Interviewer: The target is an ankyrin repeat domain-containing protein from Enterobacterales, possibly a single domain of it: MDEFSLDTLKSYIEKNQTSLFYDYLIKHQLDTNINILSWCLLSIFSKSENENHQYYNLFCLVVGLFKDVNTPINGRLPLEIAYSINNIKFYIHLLLNGADPQKKNSKYKSTYEIIIKDENEKFLSYIMRYEQSLINEIQKRKSTH

The starting design is a 63-residue minibinder: MKKRKKKRLMKEFKALAESYLSFQSEIRNSEEDISPEEFKKYRKRIKSFKKEARKIIKKYRKA

Predicted starting complex, target first:
């Protein structure tokens, strides 16, 4: 059985080797390890500032493995981090995966509150554009029982 | 015997992951023009991919 190496995982991320990355995660059962998934996501965020979308596919895979995309990473929500690095594609993808702009971080601040305080109309417009779809999905879940 | 079942399930998972990434390329190309209607459709497809992935991974671990 091959030994897990964080350096190997880091290399797959740095070299953007998507197929090797997910194969490695599944073989080592890391797809349920929130600490490793959070580490992967932070690493991808750090490479994706200011609309750098090179790592979009890796980002989508890691986000897709999260059971709850509203899981704080070092006290910050993933949606909040995508906003802070000014990456609209990552931000929209998190909304597609169920990120809640009103979910509060460890300091009791939501991404919505942060965006409003900053007066960032661009990011706010995407929340407003998709708000009805998010509300409808929540109501649909409640009505299936 | 069990190794063959795990290999088959890993191949199935890889196919699903590749389909998911192909779908993500469609979203990437539509980035600025995703309508509320498209957002709803994409959200449903993402939920479906996640459900199927969880089923395969669960079978993989039981094998």
């Amino acid at each position: 059985m091959d030994e897990f190496s964080l350096d190997t995982l880091k290399s797959y991320i740095e070299k953007n080797q998507t197929s090797l990355f997910y194969d490695y995660l599944i073989k080592h059962q890391l797809d349920t390890n929130i600490n490793i998934l959070s580490w992967c996501l932070l690493s991808i965020f750090s490479k994706s500032e200011n609309e750098n979308h090179q790592y979009y596919n890796l980002f989508c895979l890691v986000v897709g493995l999260f059971k709850d995309v509203n899981t704080p990473i070092n006290g910050r929500l993933p949606l909040e981090i995508a906003y802070s690095i000014n990456n609209i594609k990552f931000y929209i993808h998190l909304l597609l995966n169920g990120a809640d702009p009103q979910k509060k971080n460890s300091k009791y601040k939501s991404t919505y509150e942060i965006i409003i305080k900053d007066e960032n109309e661009k990011f706010l417009s995407y929340i407003m554009r998709y708000e009805q779809s998010l509300i409808n999905e929540i109501q649909k879940r409640k009505s299936t029982h | 015997m069990k190794k063959r079942k795990k290999k088959r399930l890993m191949k199935e998972f890889k196919a699903l992951a590749e389909s998911y990434l192909s779908f993500q390329s469609e979203i990437r190309n539509s980035e600025e023009d995703i309508s509320p209607e498209e957002f709803k459709k994409y959200r449903k497809r993402i939920k479906s991919f996640k459900k199927e992935a969880r089923k395969i991974i669960k079978k993989y671990r039981k094998a």

What is the site like?

Designer: It is mostly helical. The binder's two helices and connecting loop meet target side chains that are hydrophobic, such as L96, aromatic, such as Y22, and charged, such as D23 and K89. All structures and binding changes here are computed, not measured.

Interviewer: Would I regret ordering a candidate with L21A and F39L?

Designer: Probably; predicted binding gets far worse. The binder's L21, in helix 1, rests on target N57 and L61, while F39, in helix 2, sits against target L95, L96, Y130 and L134. Both replacements remove hydrophobic bulk, and no reliable binding arrangement emerges. Either could be responsible.

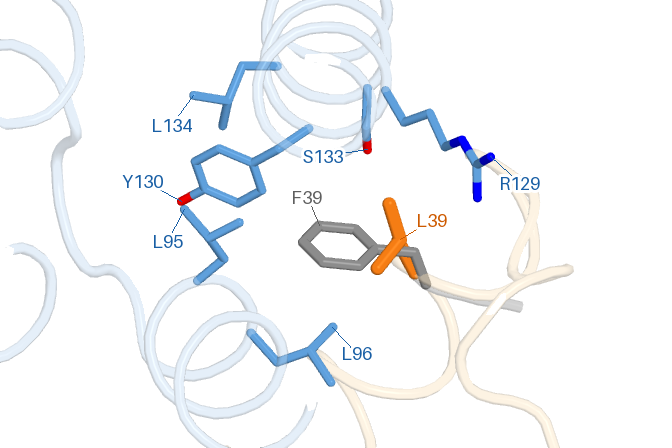
F39L near target L95, L96 and Y130, with the old side chain gray, the new one orange and target residues blue. Dashes in these pictures mark polar contacts in a single prediction; the description keeps to bonds found in a majority of the models.

Interviewer: Do E31V and R54F together gain affinity?

Designer: Yes, predicted affinity improves greatly, making this the best design so far. In the loop, V31 gives up a salt bridge to target K89 but lies against both K89 and I92. In helix 2, R54 has no stable partner, whereas F54 meets target L65 and K67. Both plausibly bury more nonpolar surface, and both carry forward.

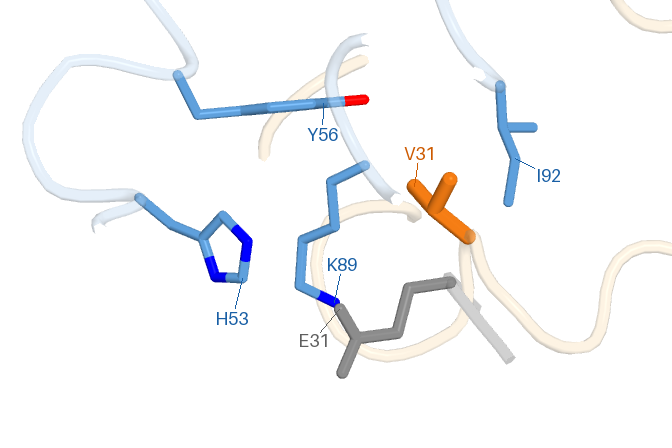
E31V beside target K89 and I92.

Interviewer: Suppose I introduce R28E and E32D. What happens?

Designer: Predicted binding decreases. In helix 1, E28 gains a salt bridge to target K89 but loses arginine's hydrogen bond to the target's H53 backbone. The loop's shorter D32 no longer reaches target I88. The new charge pair apparently cannot make up for the losses.

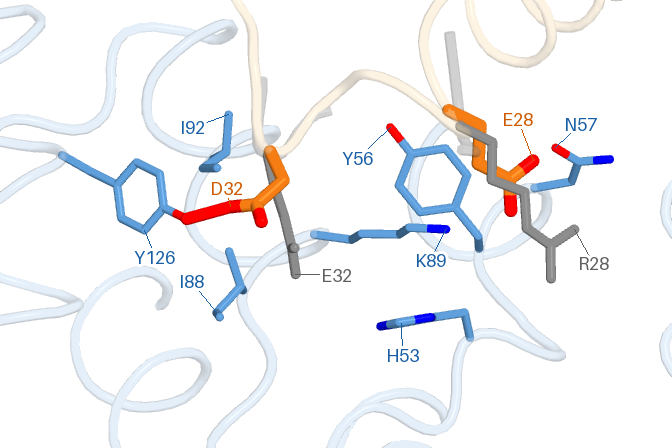
E32D and R28E near target H53, I88 and K89.

Interviewer: Would F39Y with R61K be a regrettable order?

Designer: Probably; modelled binding falls sharply, with no credible placement on the target. Tyrosine brings a hydroxyl to the largely hydrophobic patch around target L96, where it may be costly to bury. Lysine, near the end of helix 2, may not reproduce R61's salt bridge with target D31.

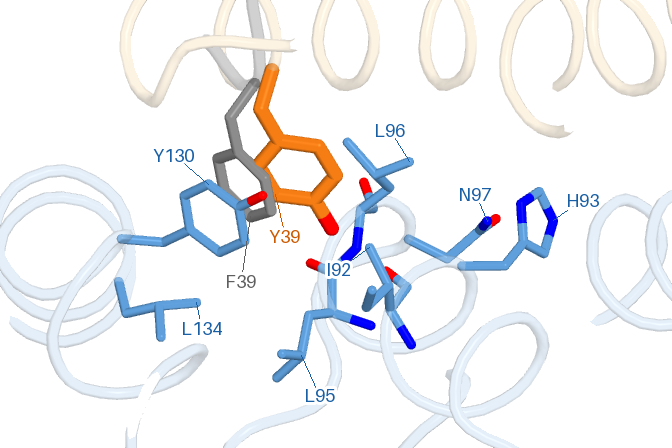
F39Y, overlaid on the earlier design's pose, near target L95, L96 and Y130.

Interviewer: Is M10W plus Q24F an affinity gain?

Designer: No, expected affinity drops a long way, and the complex becomes uncertain. In helix 1, M10 touches target I26, while Q24 hydrogen-bonds to target Y56 and lies against C60. Large rings might crowd either spot, and phenylalanine cannot make that bond.

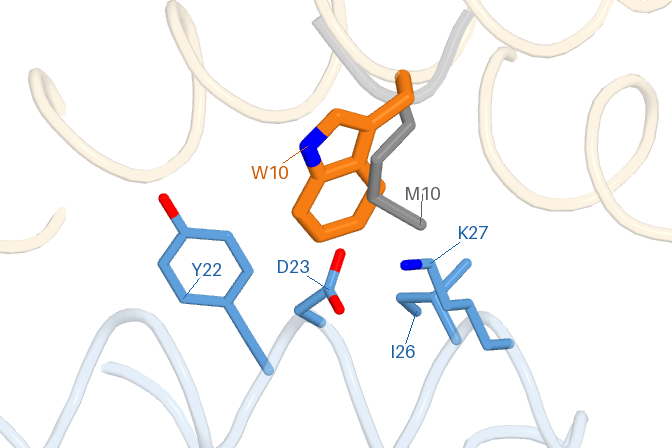
M10W, overlaid on the earlier design's pose, near target Y22 and I26.

Interviewer: What happens if I introduce I34W and R43H?

Designer: Computed binding decreases greatly. The loop's I34 leans on target Y130 and forms backbone hydrogen bonds with R129 and Y130; W34 loses these and meets target L96 instead. In helix 2, H43 keeps target L96 but loses arginine's reach to S133 and E137. The loop appears dislodged.

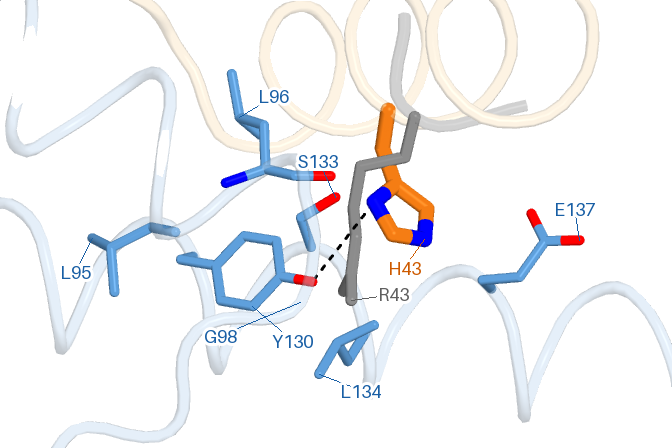
R43H near target L96, S133 and E137.

Interviewer: Would I regret M10E with R43K?

Designer: Probably; the prediction is much weaker binding, without a dependable pose. E10 puts a charge where methionine meets the target's hydrophobic I26. K43 stays positive but lacks arginine's broad hydrogen-bonding group, which may matter at the target's S133 backbone.

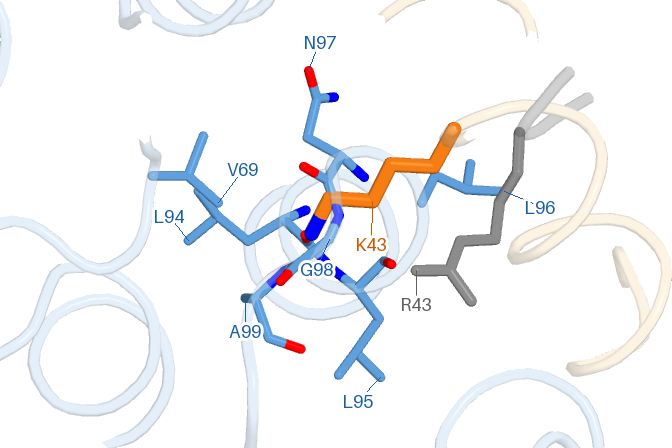
R43K, overlaid on the earlier design's pose, near target L96 and N97.

Interviewer: Do K50Q and Y60S raise affinity?

Designer: No, modelled affinity is greatly reduced, and the binder finds no convincing position. Both sit in helix 2. K50 lies over target G64 and hydrogen-bonds to N97 and the F66 backbone, which shorter, neutral glutamine may not manage. Serine removes the ring resting on target I26 and K27.

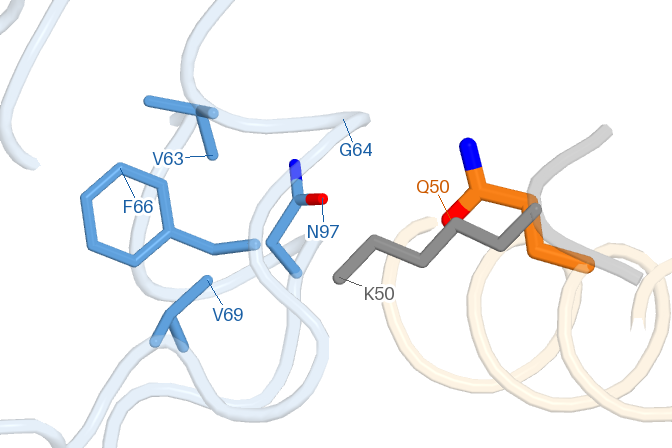
K50Q, overlaid on the earlier design's pose, near target G64, F66 and N97.

Interviewer: Say I introduce Q24A and Y60K. How does binding respond?

Designer: It is predicted to fall steeply, again with no trustworthy complex. Alanine cannot supply Q24's hydrogen bond to target Y56, and lysine replaces the ring against target I26 and K27, possibly adding repulsion from K27.

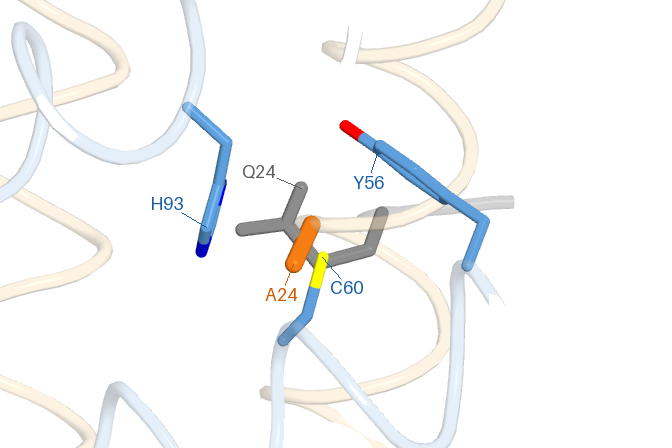
Q24A, overlaid on the earlier design's pose, near target Y56, C60 and H93.

Interviewer: Would I be sorry to order F13Q with A53Y?

Designer: No, predicted binding improves, and this candidate becomes the best design so far. In helix 1, Q13 largely gives up phenylalanine's contact with target Y22 and I26. In helix 2, where A53 has no steady partner, Y53 lies against target Y22 and L65 and hydrogen-bonds to Y22 and D31. Tyrosine seems to suit this mixed surface, though the replacements aren't separated. Both carry forward.

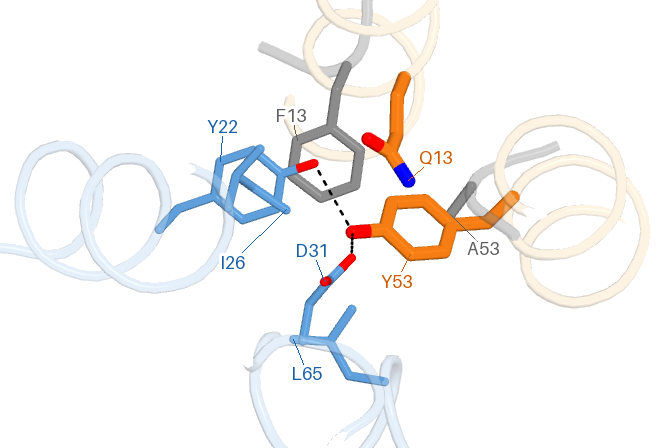
F13Q and A53Y near target Y22, I26, D31 and L65.

Interviewer: Is there an affinity gain from K6R and K40L?

Designer: No, computed affinity is about unchanged, so neither is kept. R6, in helix 1, only grazes target Q29. In helix 2, L40 settles against target S133, L134 and E137, where lysine only brushes S133. But the binder's F39 and R43 lose their contacts with target S133, perhaps cancelling the benefit.

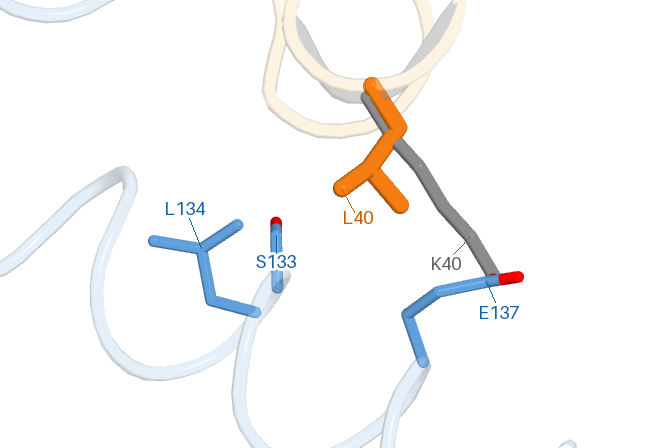
K40L beside target S133, L134 and E137.

Interviewer: What if I introduce K14Q and F39Q?

Designer: Expected binding decreases drastically, leaving no reliable pose. In helix 1, K14 lies against target Y22 and forms a salt bridge with D23, which neutral glutamine cannot do. Q39 offers a polar amide to the target's leucine-rich patch, probably a poor match.

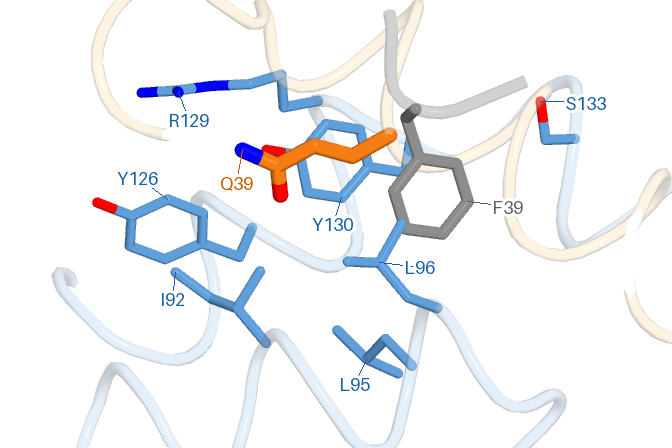
F39Q, overlaid on the earlier design's pose, near target L95, L96 and Y130.

Interviewer: Are F39W and I46D something I'd regret?

Designer: Probably; predicted binding is far worse. W39 keeps target L96 and Y130 but loses L95, S133 and L134, so the larger ring seems to fit less well. Further along helix 2, D46 keeps target N97 but loses isoleucine's contact with L96, an unpromising neighbor for a charge.

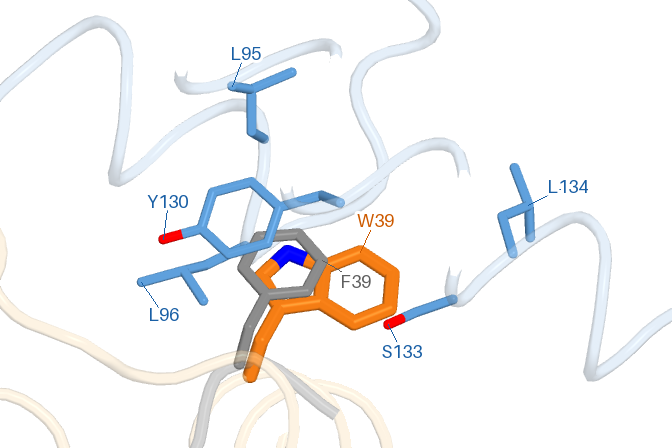
F39W near target L95, L96, Y130 and L134.

Interviewer: Does R28E with F49Y improve affinity?

Designer: No, modelled affinity is essentially level, and neither stays. E28 loses the bond to the target's H53 backbone but holds Y56 and K89. In helix 2, Y49 loosens phenylalanine's contact with target G64, while the binder's Q24 regains a hydrogen bond to target Y56. R28E looks tolerable here, which casts suspicion on E32D earlier, although the surrounding design differs.

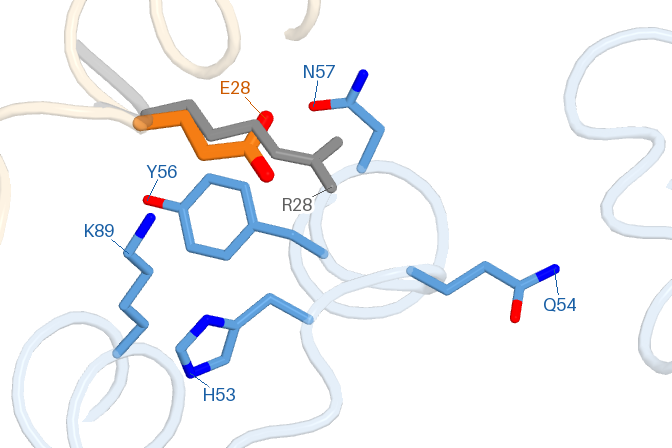
R28E near target H53, Y56 and K89.

Interviewer: Suppose I introduce K14R and Y60K. What follows?

Designer: Predicted binding stays about the same, and neither is adopted. R14 preserves the contact with target Y22 and the salt bridge to D23. Position 60 only skims target I26 here, as tyrosine or lysine. That hints that Q24A mattered in the earlier pairing, but Y60 was more engaged in that design.

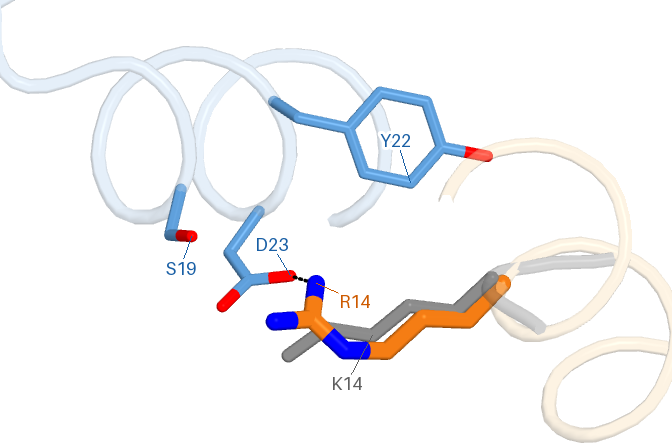
K14R beside target Y22 and D23.

Interviewer: Would I regret S25K with R61N?

Designer: Not really; expected binding hardly moves, and the best design so far stands. In helix 1, K25 trades serine's hydrogen bond with target N57 for simple contact. N61 loses both target Q29 and the salt bridge to D31, suggesting that this bridge is dispensable here.

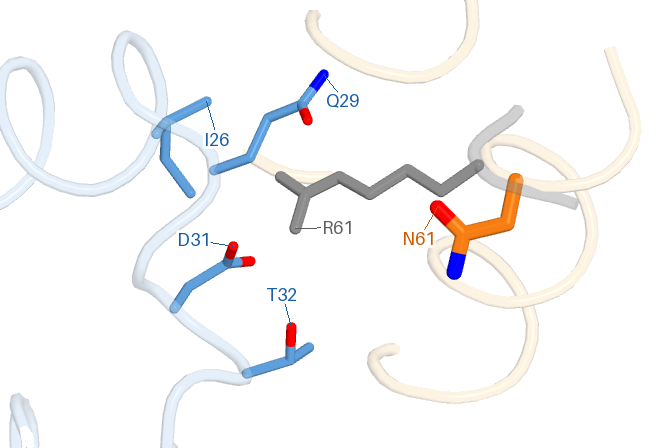
R61N near target Q29 and D31.

Interviewer: Are I34V and F54M an affinity gain?

Designer: No, predicted affinity falls greatly, and no well-defined complex remains. Valine trims the loop side chain against target Y130, while flexible methionine replaces the ring on target L65 and K67. Both remain hydrophobic, so shape may matter, but the contacts don't establish why the loss is so large.

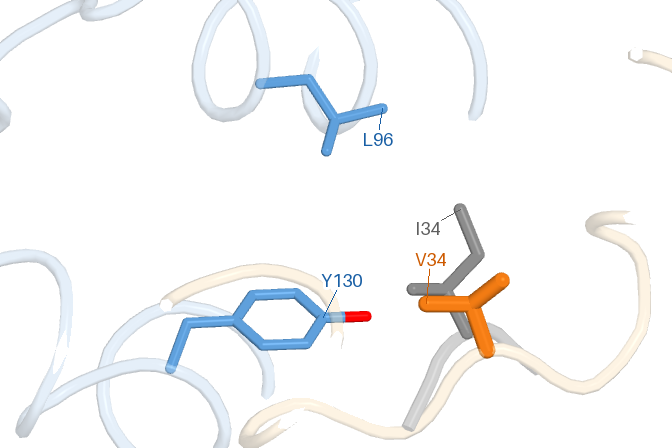
I34V, overlaid on the earlier design's pose, near target L96 and Y130.

Interviewer: Which design comes out best overall?

Designer: The one carrying F13Q, E31V, A53Y and R54F, with a confidently modelled interface and far better predicted binding than the start: MKKRKKKRLMKEQKALAESYLSFQSEIRNSVEDISPEEFKKYRKRIKSFKKEYFKIIKKYRKA

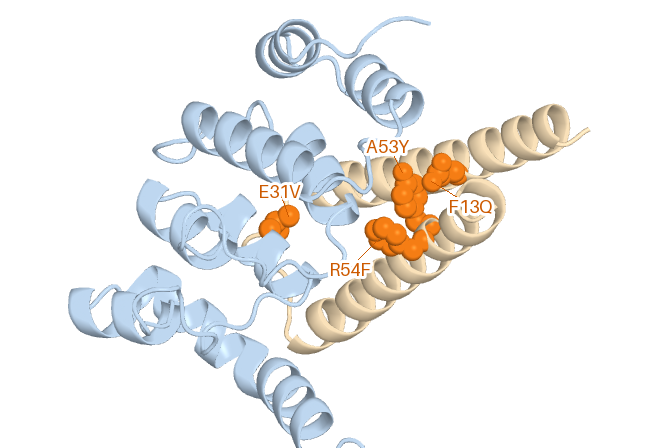
The final complex, target pale blue and binder pale orange, with side chains that differ from the start as orange spheres.

Interviewer: What does this target want from a binder?

Designer: The predictions favor F39 and I46 on the hydrophobic patch around target L96, I34 against target Y130, and V31 beside target I92. They also favor aromatic Y53 and F54 around target L65, with tyrosine's hydroxyl reaching target Y22 and D31.

Among polar contacts, they favor lysine or arginine at binder position 14 for target D23, Q24 near target H93, R43 at the target's S133 backbone, and K50 at target N97 and the nearby backbone. Binder positions 6, 25, 40, 60 and 61 look more forgiving in the final design.

They argue against putting polar groups on the hydrophobic patch, resizing F39 or I34, and counting on an extra salt bridge to help. Because every replacement comes with a partner, each of these preferences remains an inference.